Student: The target is a DUF4844 domain-containing protein from Hymenobacter.

Target sequence: MQTTLFQKLESYVTRNNFPLADWDQRGLMPSSEETQQEMQVALVDFLRFLQSCIATLAPGSKPLTLAVQEYLEEWDIIEFDTEEREYLYDLACEILLIVGVNPDDISI

Starting minibinder: MRALRELEFLSRLFRVAFRYVDRAILEIKEELEKGGDPDYIEELIEQIISYLETMREIVEEMRRVIEEAQ

Folding the sequences together gives this model.
């Protein structure tokens, strides 16, 4: 049954992905509330993309890896600063493991 | 039915993989003009093989989508 992967991705849509403790653990001052909301929008866009992919593509498959690579090359996060983009990529890597894509297979 | 949407998605993904194969073939041609580093050419060949396997998997998904729509 594939509904559990969809639900695991959905849990990231609804949770706080940028809690104060995680900024502190990274050695960073938290970005503004407005910027964190923009980061959440970018992350949700990626999550929805993955949810749509797994309806057709098997988890861990080569086509899924290719689709992810193409998405991340065009991921609209250039307006965030370096630390914010690193945070987003770390979350993206965590999420990719859920759908069986090895982040080492992605050229980003 | 969502079959048409799935086939459109799979077709786009196939074209992406095909573009990478086409690019790698062009890069092999250019490398041969420079004297042809065999290690680099072998790396490009391995990339082509991987993308061809991806294309084959995409075709298998297309077949599945068509069969389920019948």
């Amino acid at each position: 049954m594939q509904t559990t992967l969809f639900q695991k991705l959905e849990s990231y849509v609804t949770r706080n992905n940028f809690p104060l403790a995680d900024w502190d653990q990274r050695g960073l001052m938290p970005s503004s509330e407005e910027t964190q909301q923009e980061m959440q929008v970018a992350l949700v866009d990626f999550l929805r993309f993955l949810q749509s992919c797994i309806a057709t593509l098997a988890p861990g498959s080569k086509p899924l890896t290719l689709a992810v690579q193409e998405y991340l090359e065009e991921w609209d996060i250039i307006e965030f600063d370096t630390e914010e983009r690193e945070y987003l990529y770390d979350l993206a890597c965590e999420i990719l493991l859920i759908v069986g894509v090895n982040p080492d297979d992605i050229s980003i | 039915m969502r079959a048409l949407r799935e086939l459109e998605f799979l077709s786009r993904l196939f074209r992406v993989a095909f573009r990478y194969v086409d690019r790698a073939i062009l890069e092999i041609k250019e490398e041969l003009e420079k004297g042809g580093d065999p290690d680099y050419i072998e790396e490009l060949i391995e990339q082509i093989i991987s993308y061809l396997e991806t294309m084959r998997e995409i075709v298998e998904e297309m077949r599945r989508v068509i069969e389920e729509a019948q």

All structures and binding effects here are computed predictions, not laboratory measurements.

The first mutant combines E6A and L10F. How does it fare?

Tutor: Binder Glu6 hydrogen-bonds to target Thr56, and Leu10 rests against the same residue. The pair is computed to be unfavorable relative to the reference, meaning the best design so far. No reliable binding arrangement emerges, and neither replacement can be blamed alone.

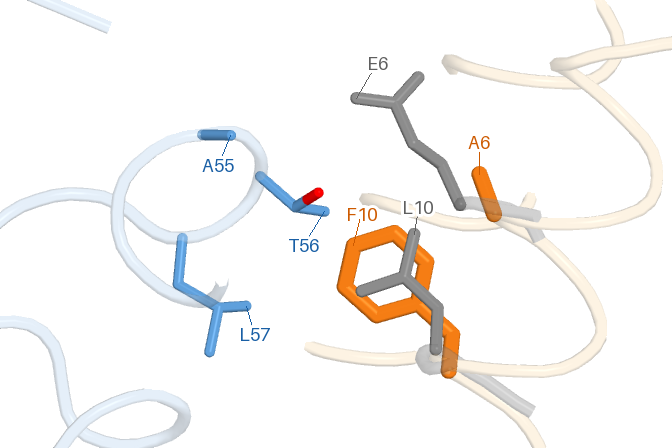
E6A and L10F beside target Ala55, Thr56 and Leu57, with old side chains gray, new ones orange and target residues blue. Each close-up shows one of several predicted models, with close polar atoms joined by dashes; a bond that most other predictions lack is treated as absent in the text.

Student: What about A17L?

Tutor: Binder Ala17 only grazes target Leu66. Leucine is computed to be unfavorable, leaving the binder's placement uncertain. There may be little room for a larger side chain in this orientation.

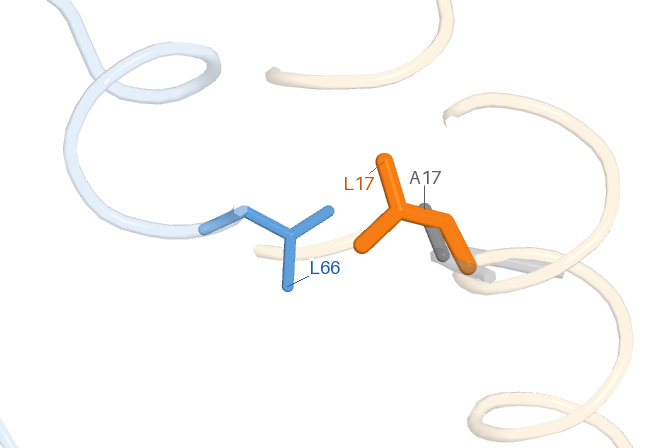
A17L near target Leu66, overlaid on the reference pose.

Student: And A17E together with F9Q?

Tutor: Binder Phe9 lies against target Thr56 and Leu57, while Ala17 skims Leu66. The computed effect is neutral, so the reference stays. The binder docks differently, with Gln9 against target Gln37 and Glu17 forming a salt bridge to target Arg48, which may offset losing the original fit.

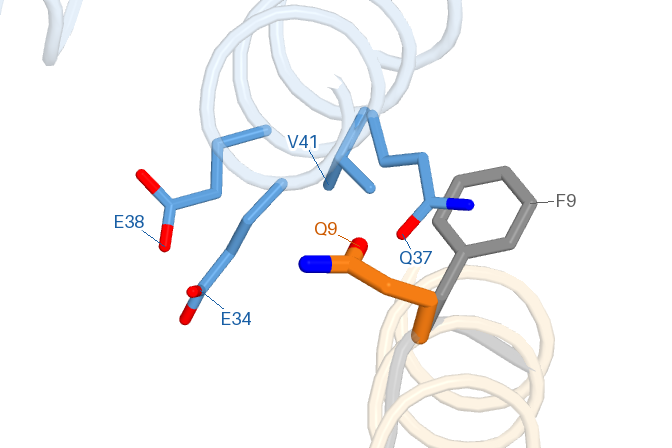
F9Q near target Glu34, Gln37, Glu38 and Val41, with the old binder overlaid on the new pose.

Student: What does S11A do?

Tutor: Binder Ser11 has no lasting target contact. Alanine is computed to be neutral and is not kept. It also stays clear of the target, although binder Leu13 loses target Leu57 and binder Arg19 loses its salt bridge to target Glu70.

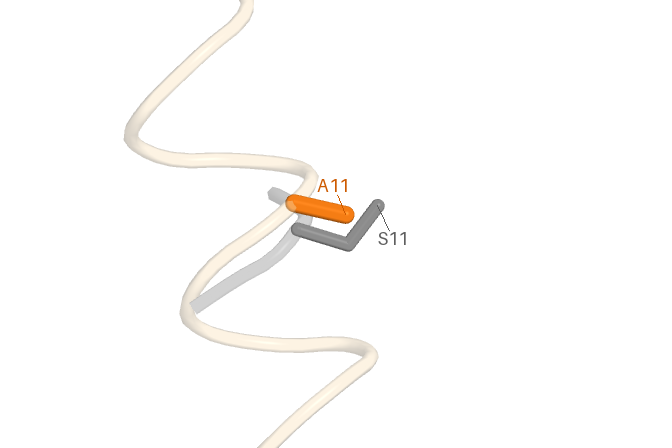
S11A, with no target residue close enough to draw.

Student: Next come Y20H and I58D.

Tutor: Binder Tyr20 leans on target Leu66 and Glu70 and hydrogen-bonds to Glu70 and Glu73, while Ile58 covers target Pro63. This mutant is computed to be unfavorable, with no dependable pose. Burying a charge against proline could be costly, but histidine may contribute too.

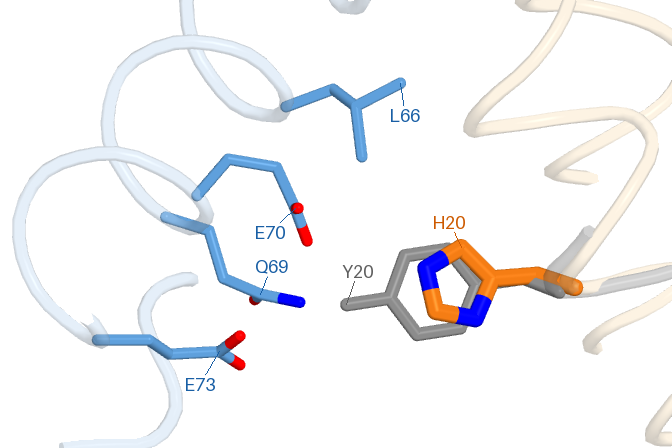
Y20H overlaid on the reference pose, near target Leu66, Gln69, Glu70 and Glu73.

Student: How about T54S?

Tutor: Binder Thr54 nestles among target Lys62, Pro63 and Leu66. Serine is computed to be unfavorable, and the docking becomes uncertain. It keeps the hydroxyl but lacks the methyl group, suggesting that this small piece of nonpolar packing matters.

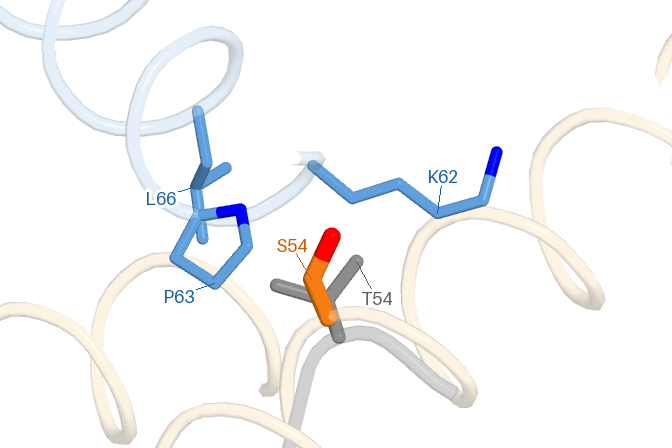
T54S beside target Lys62, Pro63 and Leu66.

Student: And R19I with E57S?

Tutor: Binder Arg19 forms a salt bridge with target Glu70, and Glu57 lies along target Lys62 and Pro63. Together the replacements are computed to be unfavorable, giving no trustworthy complex. Lost charge pairing, lost packing or both could be responsible.

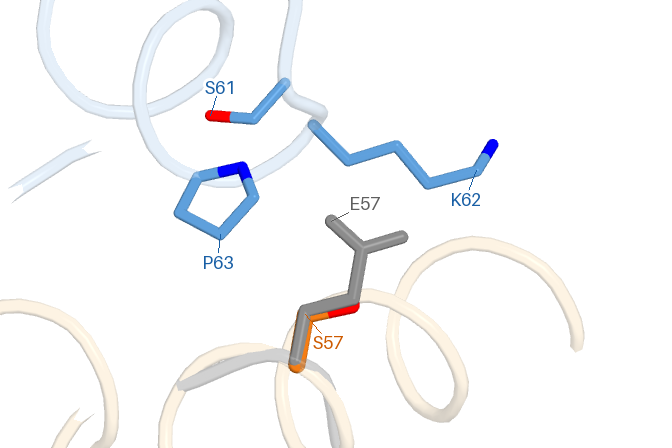
E57S overlaid on the reference pose, near target Ser61, Lys62 and Pro63.

Student: What happens with E6Q and S50N?

Tutor: Binder Glu6 hydrogen-bonds to target Thr56, while Ser50 just reaches target Lys62. The combination is computed to be favorable and becomes the reference. Gln6 keeps the hydrogen bond and Asn50 adds one to Lys62, although binder Phe9 and Leu13 lose target Thr56 and Leu57, respectively. Asparagine's longer reach may help, but its effect is not isolated.

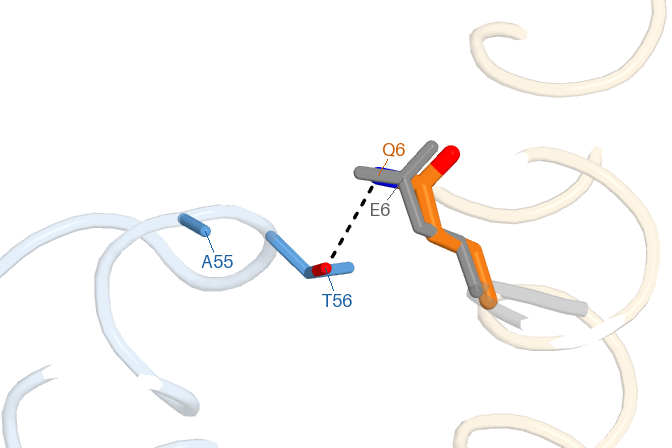
E6Q beside target Ala55 and Thr56.

Student: Then Y20F with Y40R?

Tutor: In this reference, binder Tyr20 touches target Leu66 and hydrogen-bonds to Glu70; binder Tyr40 has no stable target partner. This pair is also computed to be favorable, and both carry forward. Phe20 lies against target Leu66, Gln69 and Glu70, while Arg40 remains unengaged. Binder Phe9 and Leu13 recover their lost contacts, Gln6 trades its hydrogen bond for packing, and Glu61 eases off target Thr56. Dropping the hydroxyl may let the ring settle better, though Arg40 could contribute indirectly.

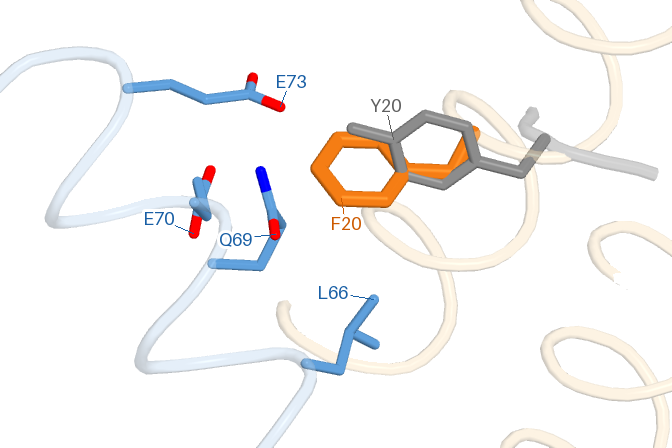
Y20F among target Leu66, Gln69, Glu70 and Glu73.

Student: How does V16I compare?

Tutor: Binder Val16 sits against target Leu66 and Glu70. Isoleucine is computed to be unfavorable. It keeps both contacts, but binder Arg19 loses its salt bridge and Phe20 loses target Gln69 and Glu70. The extra bulk probably displaces these neighbors.

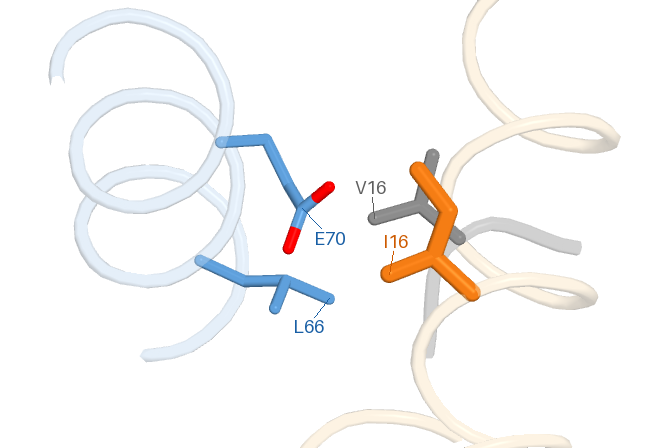
V16I beside target Leu66 and Glu70.

Student: What about A17R plus E53V?

Tutor: Binder Ala17 brushes target Leu66, and Glu53 both packs and pairs its charge with target Lys62. The mutant is computed to be strongly unfavorable, without a credible pose. Crowding by arginine and removal of the salt bridge are both plausible causes.

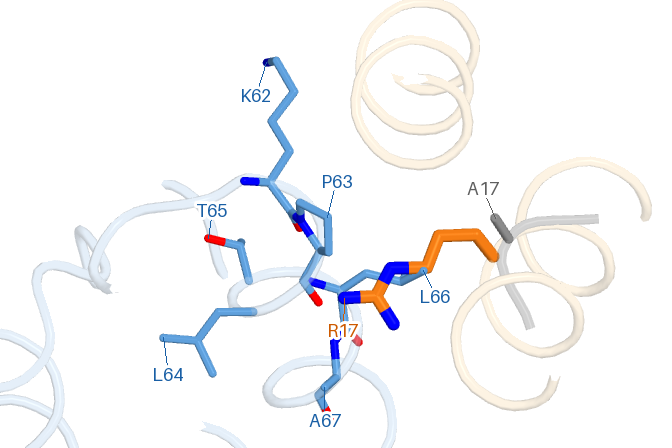
A17R overlaid on the reference pose, near target Lys62 through Ala67.

Student: And E57W?

Tutor: Binder Glu57 lies along target Lys62 and Pro63, here also hydrogen-bonding to the Lys62 backbone. Tryptophan is computed to be strongly unfavorable, and no clear placement results. Its rigid rings probably cannot fit where the slender glutamate does.

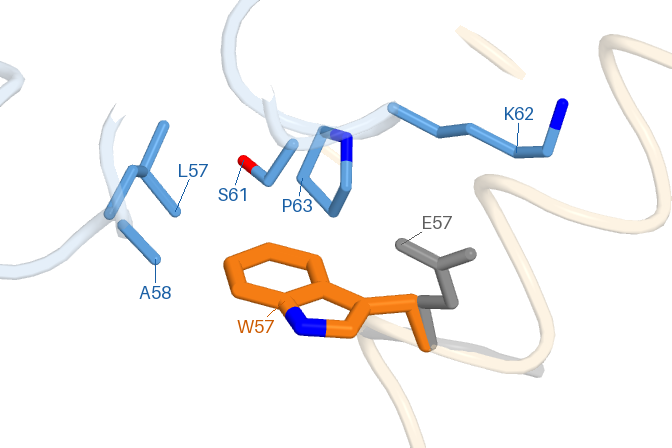
E57W overlaid on the reference pose, near target Leu57, Ser61, Lys62 and Pro63.

Student: What does V16H do?

Tutor: It replaces the valine touching target Leu66 and Glu70, and is computed to be highly unfavorable. Histidine still meets both, but binder Gln6 and Phe9 lose packing against target Thr56, and Leu13 loses target Leu57. As with isoleucine, a larger residue seems to disturb contacts elsewhere, and polarity may add to the cost.

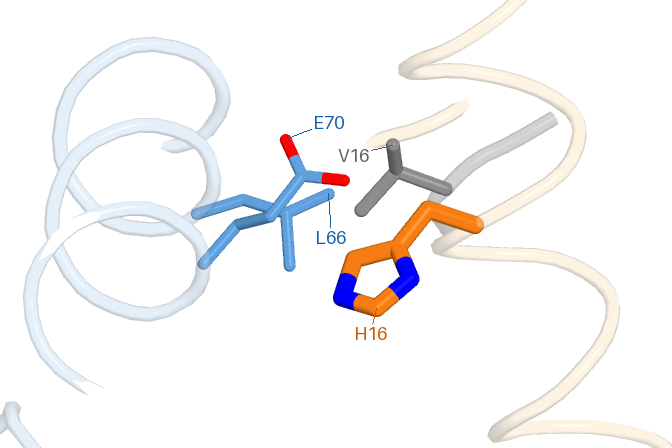
V16H beside target Leu66 and Glu70.

Student: Next is E61L.

Tutor: Binder Glu61 makes only glancing contact with target Thr56. This replacement is computed to be strongly favorable and joins the reference. Leu61 lightly brushes target Thr56, Leu57 and Pro63, while binder Gln6 loses its packing and Glu57 its backbone hydrogen bond. Such light contacts hardly explain the size of the gain, though removing a charge beside a largely nonpolar patch might.

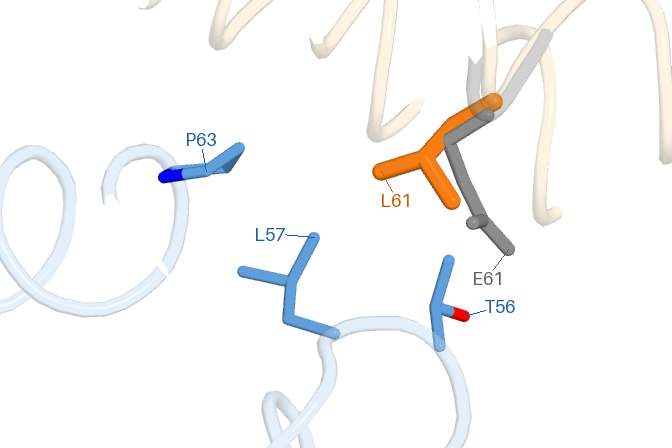
E61L near target Thr56, Leu57 and Pro63.

Student: And E57S on its own?

Tutor: Binder Glu57 still rests on target Lys62 and Pro63. Serine is computed to be strongly unfavorable. It makes no lasting contact, and the binder adopts another pose. With tryptophan also disfavored, the site appears to need reach without bulk.

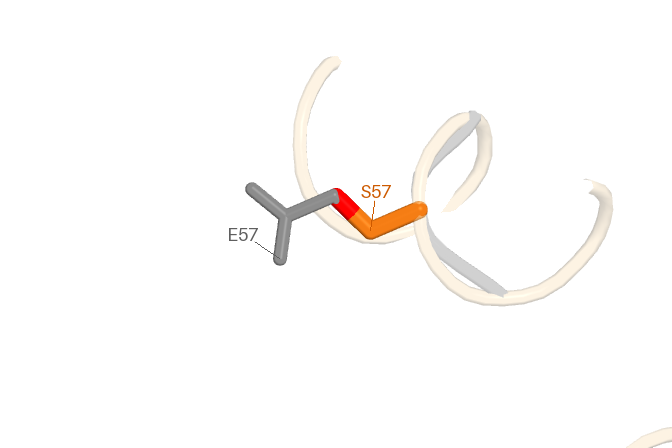
E57S with the old binder overlaid on the new pose and no target residue close enough to draw.

Student: How about F18V?

Tutor: Binder Phe18 does not consistently touch the target. Valine is computed to be favorable and is kept. It has no steady partner either, so the contacts do not explain the gain.

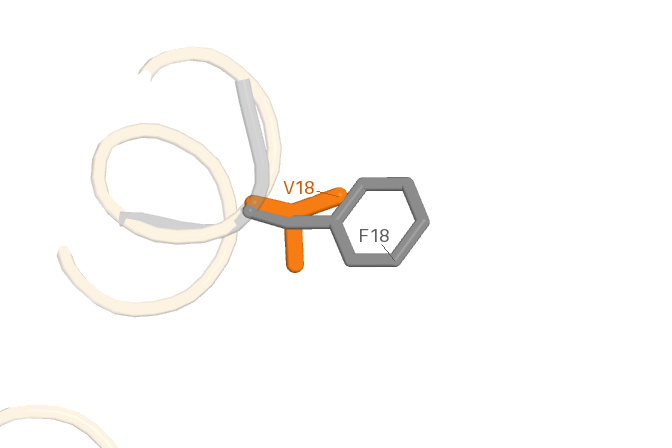
F18V, with no target residue close enough to draw.

Student: Which design is best overall, and what does this target want?

Tutor: The best carries E6Q, F18V, Y20F, Y40R, S50N and E61L, a set computed to be strongly favorable over the start, with a confidently predicted interface.

Final sequence: MRALRQLEFLSRLFRVAVRFVDRAILEIKEELEKGGDPDRIEELIEQIINYLETMREIVELMRRVIEEAQ

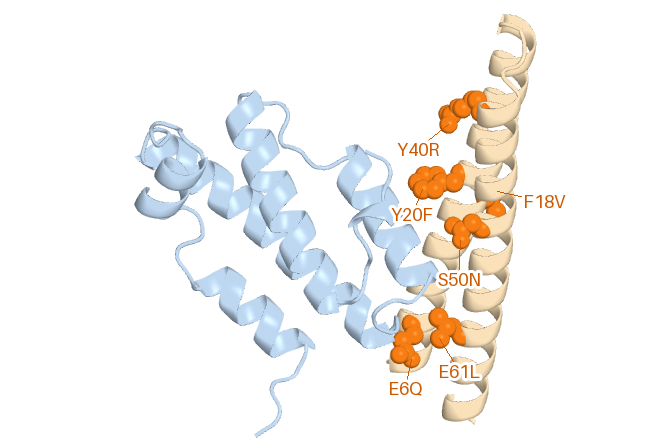
The final complex, with the target pale blue, the binder pale orange and side chains that differ from the start as orange spheres.

The predictions favor nonpolar coverage of target Thr56, Leu57, Pro63 and Leu66. The binder's first helix supplies Phe9, Leu10, Leu13, a compact Val16 and an aromatic Phe20. Its second supplies Tyr51, Ile58 and the methyl-bearing Thr54, with leucine preferred over glutamate at 61.

Polar partners surround this patch. Binder Arg12 and Arg19 pair with target Glu70, and Arg23 with target Glu73. Target Lys62 receives a hydrogen bond from binder Asn50, a salt bridge from Glu53 and packing from the long, flexible Glu57.

The predictions argue against enlarging binder positions 16 or 17 in this pose, trimming Thr54 to serine, or putting a very short or bulky residue at 57. Removing the salt bridges at 19 and 53 or placing a charge at 58 also looks risky, though that evidence comes only from paired replacements.